Researcher: Which surface of the target does this binder cover?

Modeller: A mostly helical patch and its neighbouring loops on a DUF7674 family protein from Pseudomonas, where charged and aromatic side chains lie close together. The structures and binding effects are all computed rather than measured, so they may be mistaken.

Researcher: The target sequence is: MSHSSMPRLESIPAFYEFVRSAFPDIATKANRKYFDEWGDPLPQFEYSWFHSLANALNVQMNRGVAPGNHLPLFTLISDALGDCSAEVRNCIDVSFVENLFWQVPADKAEGYWQQLPDPLKQLYLQFHRRAPA

The starting antibody Fv is: VH: EVQLVQSGAEVKKPGSSVKVSCKASGGNFRRSTISWVRQAPGQGLEWMGVIYLINGSTNYAQKFQGRVTITADESTSTAYMELSSLRSEDTAVYYCARFLTDDDDVDGQIYWGQGTLVTVSS VL: NFMLTQPHSVSESPGKTVTISCTRSSGSIEEYGVQWYQQRPGSAPTTVIYDDDARPSGVPDRFSGSIDSSSNSASLTISGLKTEDEADYYCQSTDYDLKVSVFGGGTKLTVL

A model of the two together, with the target as the first chain:
Amino acid sequence: MSHSSMPRLESIPAFYEFVRSAFPDIATKANRKYFDEWGDPLPQFEYSWFHSLANALNVQMNRGVAPGNHLPLFTLISDALGDCSAEVRNCIDVSFVENLFWQVPADKAEGYWQQLPDPLKQLYLQFHRRAPA
Amino acid sequence: EVQLVQSGAEVKKPGSSVKVSCKASGGNFRRSTISWVRQAPGQGLEWMGVIYLINGSTNYAQKFQGRVTITADESTSTAYMELSSLRSEDTAVYYCARFLTDDDDVDGQIYWGQGTLVTVSS
Amino acid sequence: NFMLTQPHSVSESPGKTVTISCTRSSGSIEEYGVQWYQQRPGSAPTTVIYDDDARPSGVPDRFSGSIDSSSNSASLTISGLKTEDEADYYCQSTDYDLKVSVFGGGTKLTVL
């Protein structure tokens, strides 16, 4: 997918549909995480779904899945920051990035951190004040 | 540590109801689910339903829809399963099972209660 | 609703490897997480595998789980069998669209 062809994402539901369509395998794992916690989707569930996406990725890291397998997803999310609504920016910052690397050992986080796009690294550091590794 | 302690064994007559309790300790009670599973003598495990403690929603197996009610009391960290219109084939050990949702990426273990024998006989 | 079918019993000698199958009757097994439980006589079940192939803390690495999409089945494999592994084993899967969970019928493992 070309970076220059990404549409401006105005709403969290649109962002959710874009990610789910582009990355169905990890989205299925995020759906499992969401359902395990909440059961049926609540109205406007898509904001919380990105927390579940971060958790699914944290499990991938803990299981030793190579960073390259998920780099396209991180790149898409980082590109969305470049031209999105304030609500989508807040979702990426607070629901997704804030929860990334939760309970991931430093040795398993390091490869993901090194490849994480700089805009996402900056959001993470602004909240957590240090790298996960 | 996570522990689930269930109420004691009960003997019930056909047509009555039973309510089994499951007191949880450890972890964040609200950030978990409680399922109920039964096992008739010599038989396998049978899933009955679940409560999502974060929002109080429930899902029930079709076989038990209309007869089972799962509830919880956050102030006492206790979940309940009530089964109505009891018959002899409801004789079973009833288990509660807890899944912690706020630490879900490290150890997805389901914690089980000790079981509660419910005997339905005339 | 779907069913999960397991063999009624399996047996194998200490030190050997056994595989217990769990076949899903409808819907794709790989789209839903599969759990495996061990139940010794007179005891509550305990989790040995969750989310297809993950082991809880404290479960030996000789227990492993896998998915076979072509047969629409999950498998529990126990290598280096010990007499303490003699138990009933249950698989479980959930239908997230129908919001129900189902256990397989259980498999009695005998270690001879």
């Amino acid at each position: 997918m070309s970076h220059s062809s990404m549409p401006r994402l105005e709403s969290i539901p649109a962002f959710y549909e874009f990610v789910r369509s582009a990355f169905p395998d990890i989205a299925t794992k995020a759906n499992r995480k969401y359902f395990d916690e909440w059961g049926d989707p609540l109205p406007q569930f898509e904001y919380s779904w990105f927390h579940s996406l971060a958790n699914a990725l944290n499990v991938q890291m803990n299981r030793g899945v190579a960073p390259g397998n998920h780099l396209p997803l991180f790149t898409l999310i980082s590109d969305a920051l470049g031209d999105c609504s304030a609500e989508v920016r807040n979702c990426i910052d607070v629901s997704f990035v804030e929860n990334l690397f939760w309970q991931v050992p430093a040795d398993k986080a390091e490869g993901y951190w090194q490849q994480l796009p700089d805009p996402l690294k900056q959001l993470y550091l602004q909240f957590h004040r240090r790298a996960p590794a | 540590e996570v522990q689930l302690v269930q109420s004691g064994a009960e003997v019930k007559k056909p047509g009555s109801s039973v309510k089994v309790s499951c007191k949880a300790s450890g972890g964040n009670f609200r950030r978990s689910t409680i399922s109920w599973v039964r096992q008739a003598p010599g038989q396998g495990l049978e899933w009955m339903g679940v409560i999502y403690l974060i929002n109080g929603s429930t899902n029930y197996a079709q076989k038990f829809q209309g007869r089972v009610t799962i509830t919880a009391d956050e102030s006492t960290s206790t979940a309940y399963m009530e089964l109505s219109s009891l018959r002899s084939e409801d004789t079973a050990v009833y288990y509660c099972a807890r899944f912690l949702t706020d630490d879900d990426d490290v150890d997805g273990q389901i914690y089980w209660g000790q079981g509660t024998l419910v005997t339905v006989s005339s | 609703n779907f069913m999960l079918t397991q063999p009624h019993s399996v047996s194998e000698s200490p030190g050997k490897t056994v595989t217990i199958s769990c076949t899903r009757s409808s819907g794709s097994i790989e789209e839903y997480g599969v759990q495996w439980y061990q139940q010794r006589p007179g005891s509550a079940p305990t989790t040995v595998i969750y989310d297809d192939d993950a082991r809880p803390s404290g479960v030996p690495d000789r227990f492993s789980g896998s998915i076979d999409s072509s047969s629409n089945s999950a498998s529990l494999t126990i290598s280096g069998l010990k007499t303490e592994d003699e138990a009933d084993y249950y698989c479980q899967s959930t239908d997230y669209d129908l919001k129900v969970s189902v256990f397989g019928g259980g498999t009695k493992l005998t270690v001879l």

Binder residues carry HC or LC for the heavy or light chain, and unprefixed residues are the target's. Numbering is sequential along each chain rather than by an antibody scheme. Each design is compared with the reference, the best one so far. What does HC Asp104→Val do in CDR-H3?

Modeller: It is predicted to boost binding and becomes the reference. The aspartate has no stable partner, whereas valine lies against the target's Asn55, Asn58, Val59, Trp102 and Gln103, with a backbone hydrogen bond to Gln103. A compact nonpolar group is probably easier to bury here than a charge.

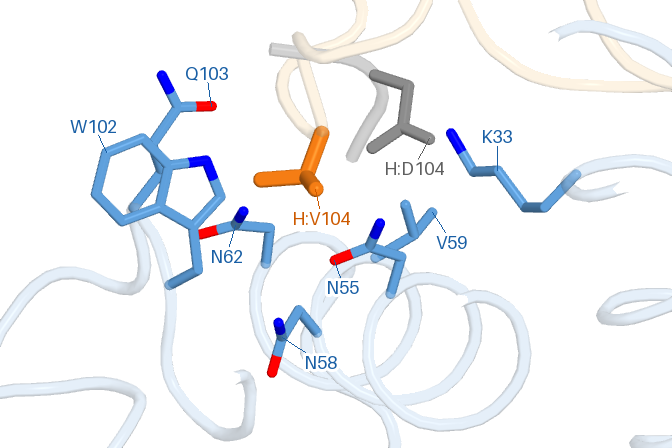
HC Asp104→Val near Asn58, Val59, Trp102 and Gln103, with the old binder overlaid on the new pose, the old side chain gray, the new one orange and target residues blue. Here and below, any dashes link polar atoms that lie close in one sampled model; the discussion ignores those that don't recur across predictions.

Researcher: And HC Phe99→Lys, in the same loop?

Modeller: Predicted binding is greatly improved, and the mutation is carried forward. Both side chains rest against Asp36, but lysine adds a salt bridge. Giving that carboxylate a positive partner likely explains the gain.

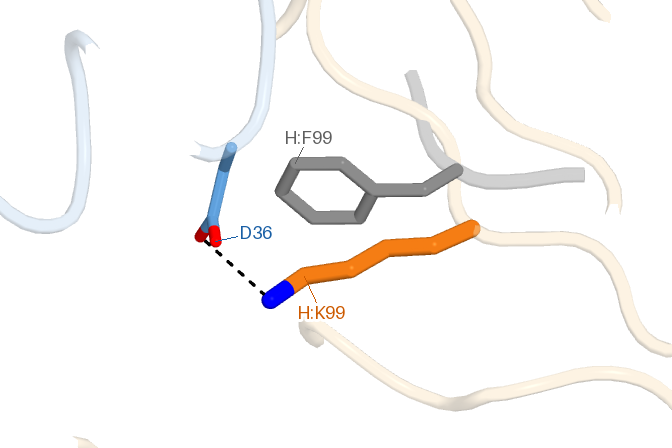
HC Phe99→Lys beside Asp36.

Researcher: What about HC Tyr52→Lys in CDR-H2?

Modeller: The predicted effect is strongly negative, so tyrosine stays. Its ring covers Asp36, Trp38 and Gly39 at the end of a helix. Lysine keeps the latter two and trades Asp36 for Phe35, but a flexible, charged chain seems a poor substitute for a flat ring.

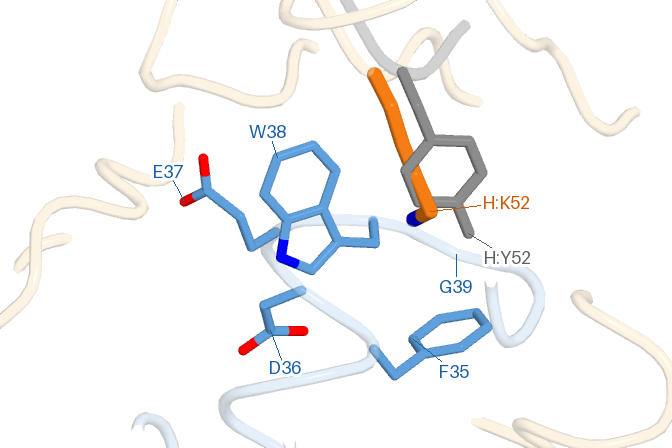
HC Tyr52→Lys with the stretch from Phe35 to Gly39.

Researcher: How does LC Asp51→Pro in CDR-L2 fare?

Modeller: It is expected to hurt binding and is not kept. The aspartate's salt bridge with Arg32 gives way to a backbone hydrogen bond with Arg63, which apparently does not make up for the lost charge pair.

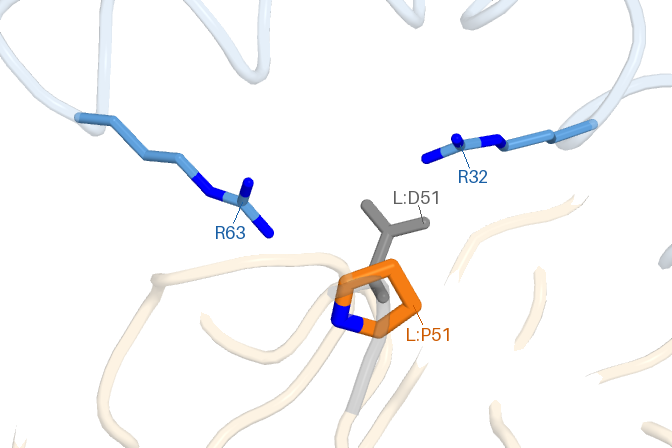
LC Asp51→Pro with Arg32 and Arg63.

Researcher: What happens with HC Tyr52→Leu?

Modeller: Predicted binding is sharply reduced, and the reference stands. Of tyrosine's partners, leucine reaches only Trp38, and nearby HC Ile54 loses touch with Glu37. Hydrophobic character alone appears insufficient here.

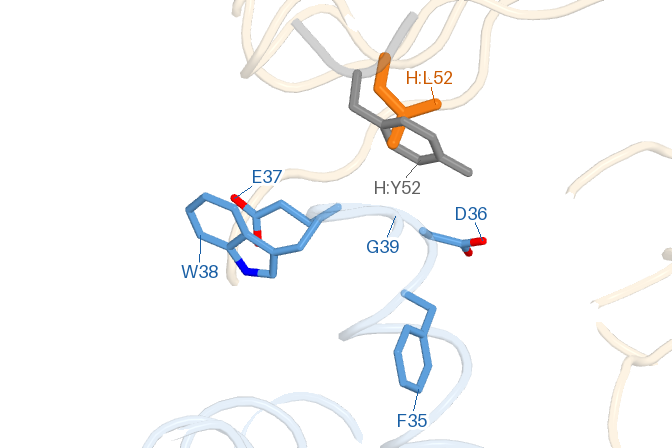
HC Tyr52→Leu beside Asp36, Glu37, Trp38 and Gly39.

Researcher: And LC Glu31→Asp in CDR-L1?

Modeller: This is predicted to diminish binding, so glutamate remains. Its backbone hydrogen bond with Arg32 disappears, and aspartate only grazes Thr28 and Arg32. HC Asn55 also loses its hydrogen bond to Trp38. Since the charge is the same, side-chain length or loop geometry may be responsible.

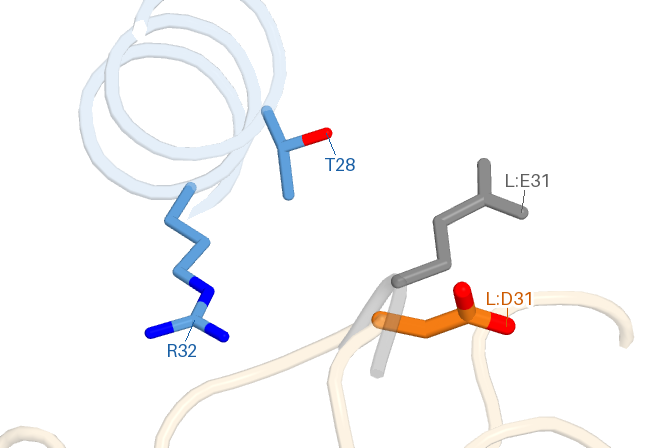
LC Glu31→Asp near Thr28 and Arg32.

Researcher: What does LC Gly33→Trp do in that loop?

Modeller: It is expected to hurt binding badly and is set aside. Glycine hardly meets Arg32, while tryptophan presses against it, and the salt bridge from LC Asp51 to Arg32 is lost. The bulky ring plausibly crowds out that pairing.

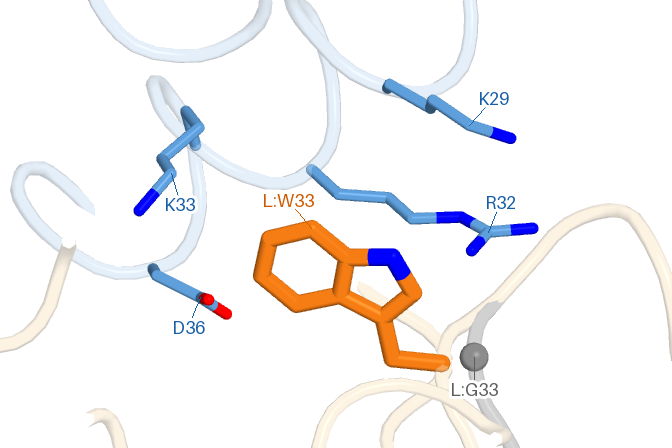
LC Gly33→Trp with Lys29, Arg32, Lys33 and Asp36.

Researcher: How about the framework mutation LC Tyr50→Asp?

Modeller: The predicted effect is negative, leaving the reference as it is. Tyrosine only brushes Arg63, and aspartate finds no lasting partner despite its complementary charge. These contacts do little to explain the result.

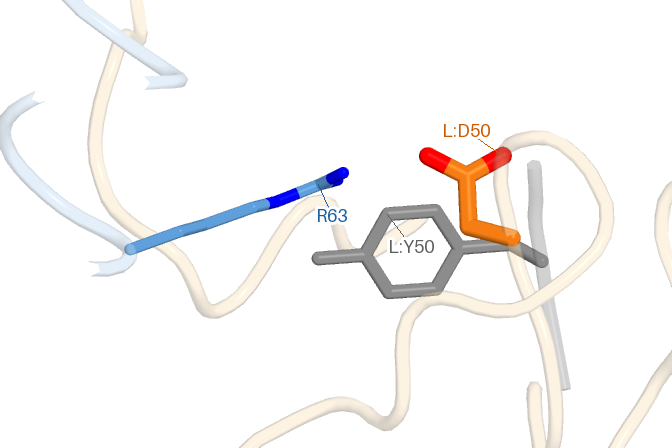
LC Tyr50→Asp near Arg63.

Researcher: And LC Glu30→Val in CDR-L1?

Modeller: The predicted effect is positive, and it joins HC Val104 and HC Lys99 in the reference. Either residue makes a backbone hydrogen bond with Arg32, so the contacts leave the gain unexplained.

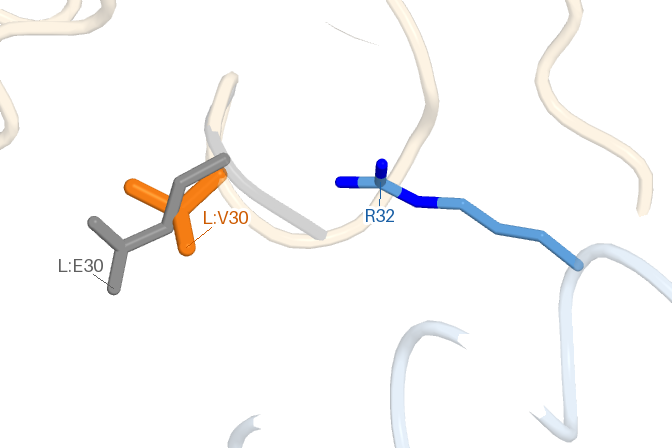
LC Glu30→Val beside Arg32.

Researcher: What comes of HC Asp102→Arg in CDR-H3?

Modeller: Predicted binding is reduced, so aspartate stays. It only skims Gln103, whereas arginine lies against Glu37, forms a salt bridge with it and hydrogen-bonds to His51. However, HC Arg31 loses its own bridge to Glu37, suggesting that the arginines compete for one carboxylate.

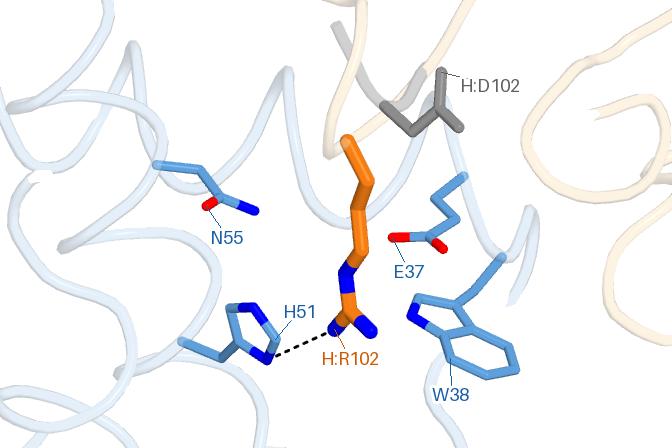
HC Asp102→Arg with Glu37, Trp38 and His51.

Researcher: What about HC Val104→Pro?

Modeller: Predicted binding is essentially unchanged, and the reference keeps valine. Both residues nestle against Asn58, Val59, Asn62 and Gln103, though proline lacks the backbone hydrogen bond to Gln103. This suggests that compact nonpolar packing matters more here than that bond.

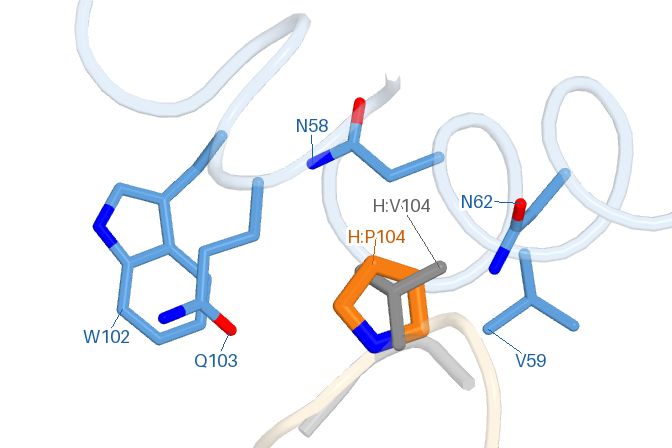
HC Val104→Pro among Asn58, Val59, Asn62, Trp102 and Gln103.

Researcher: How does HC Asn55→Asp in CDR-H2 compare?

Modeller: It is predicted to diminish binding and is dropped. Asparagine hydrogen-bonds to the backbone of Trp38, which aspartate scarcely reaches. The shapes are similar, but the carboxylate lacks the amide's hydrogen-bond donor, a likely reason for the loss.

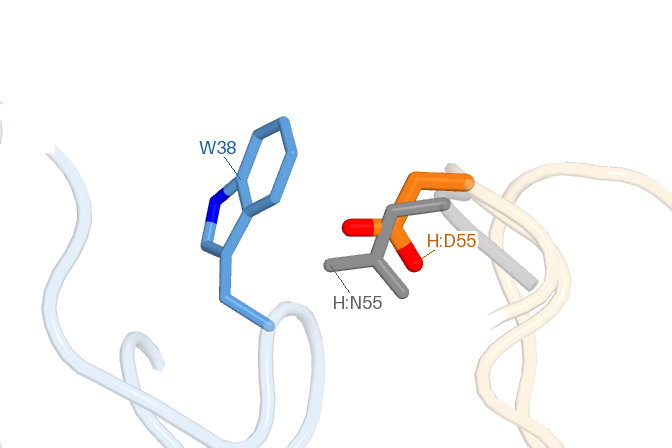
HC Asn55→Asp beside Trp38.

Researcher: And HC Tyr52→Phe?

Modeller: That is expected to hurt binding, so the reference holds. Phenylalanine covers Asp36, Trp38 and Gly39 just as tyrosine does. The hydroxyl seems to contribute something, although the contacts do not show what.

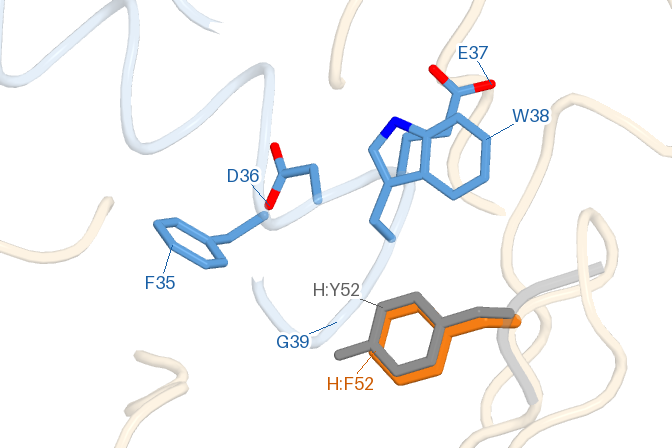
HC Tyr52→Phe near Asp36, Trp38 and Gly39.

Researcher: What does HC Thr101→Asn do in CDR-H3?

Modeller: Its predicted effect is negative, and threonine is retained. Threonine sits against Asp36 and Glu37, while asparagine gains a hydrogen bond to Glu37 but leaves Asp36. Further along, HC Val104 loses Asn58 and Asn62, and HC Asp105 loses its hydrogen bond to Asn62. The new bond may come at the expense of the loop's overall fit.

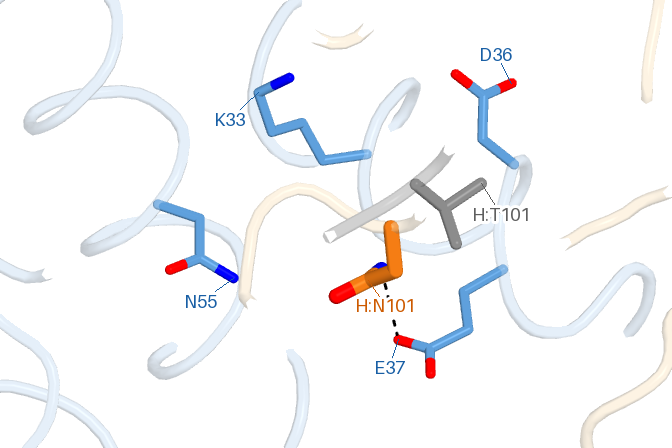
HC Thr101→Asn with Lys33, Asp36 and Glu37.

Researcher: What about HC Leu53→Pro in CDR-H2?

Modeller: Predicted binding is greatly reduced, so leucine stays. Neither residue makes a stable target contact, which points to an indirect cause. Proline might distort the backbone between HC Tyr52 and HC Ile54, both of which touch Trp38, but the contact changes appear in the light chain and do not confirm this.

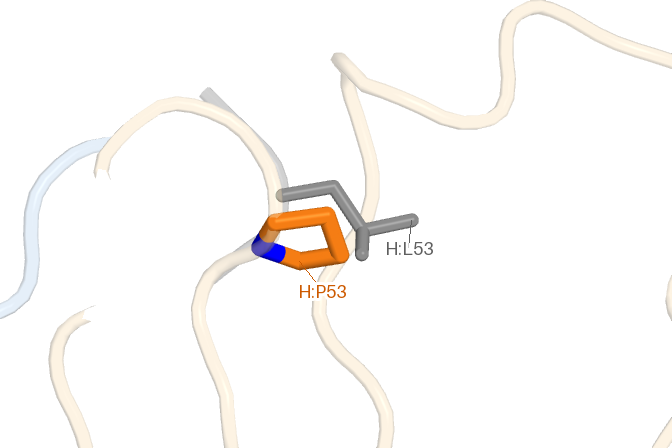
HC Leu53→Pro, with no target residue near enough to draw.

Researcher: And HC Tyr52→His?

Modeller: It is predicted to diminish binding and is not adopted. Histidine keeps tyrosine's partners, adds Phe35 and hydrogen-bonds to the backbones of Phe35 and Asp36, so extra contacts are no guarantee of a gain. Like phenylalanine, it costs less than lysine or leucine does, suggesting that an aromatic ring supplies part of what tyrosine offers.

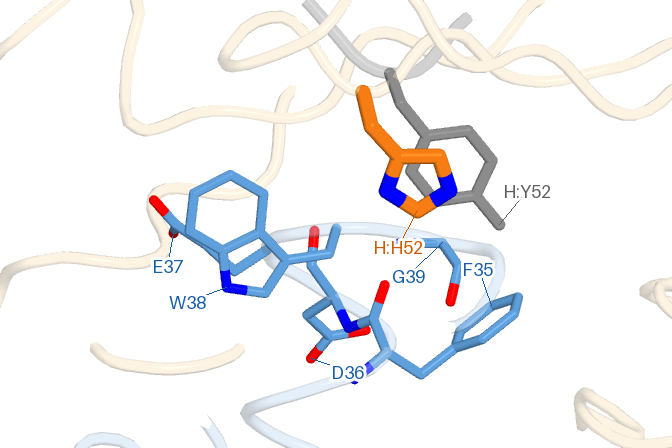
HC Tyr52→His with the stretch from Phe35 to Gly39.

Researcher: Which design ranks highest overall?

Modeller: The one with HC Asp104→Val + HC Phe99→Lys + LC Glu30→Val, whose predicted binding is greatly improved over the start and whose interface is modelled with confidence.

Its sequence is: VH: EVQLVQSGAEVKKPGSSVKVSCKASGGNFRRSTISWVRQAPGQGLEWMGVIYLINGSTNYAQKFQGRVTITADESTSTAYMELSSLRSEDTAVYYCARKLTDDVDVDGQIYWGQGTLVTVSS VL: NFMLTQPHSVSESPGKTVTISCTRSSGSIVEYGVQWYQQRPGSAPTTVIYDDDARPSGVPDRFSGSIDSSSNSASLTISGLKTEDEADYYCQSTDYDLKVSVFGGGTKLTVL

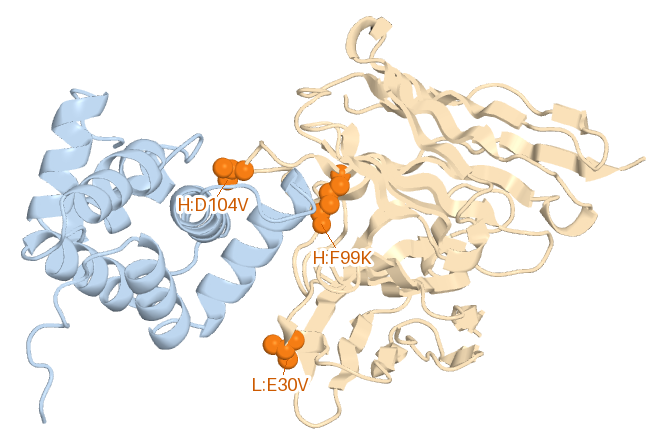
The whole final complex, with the target pale blue, the binder pale orange and the side chains that differ from the start as orange spheres.

Researcher: What does this target want from a binder?

Modeller: The predictions favor matched charges along the helix: lysine at HC 99 for Asp36, and aspartate at LC 51 for Arg32. The final model also pairs HC Arg31 with Glu37, HC Asp107 with Lys33, LC Asp52 with Arg32 and LC Lys99 with Asp40, and rests LC Tyr96 on Asn31, Arg32 and Phe35, though no mutation tests those positions.

For shape, they favor a compact nonpolar residue at HC 104, either valine or proline, and tyrosine at HC 52 over Trp38 and Gly39. Asparagine at HC 55 suits the Trp38 backbone, and threonine at HC 101 suits Asp36 and Glu37. Near Arg32, they prefer LC Val30, LC Glu31 and the room left by LC Gly33.

They disfavor a large ring at LC 33, a competing arginine at HC 102, proline at HC 53, aspartate at LC 50 and every tested replacement of HC Tyr52, especially the nonaromatic ones. In these models, a new contact is seldom worth displacing an established one.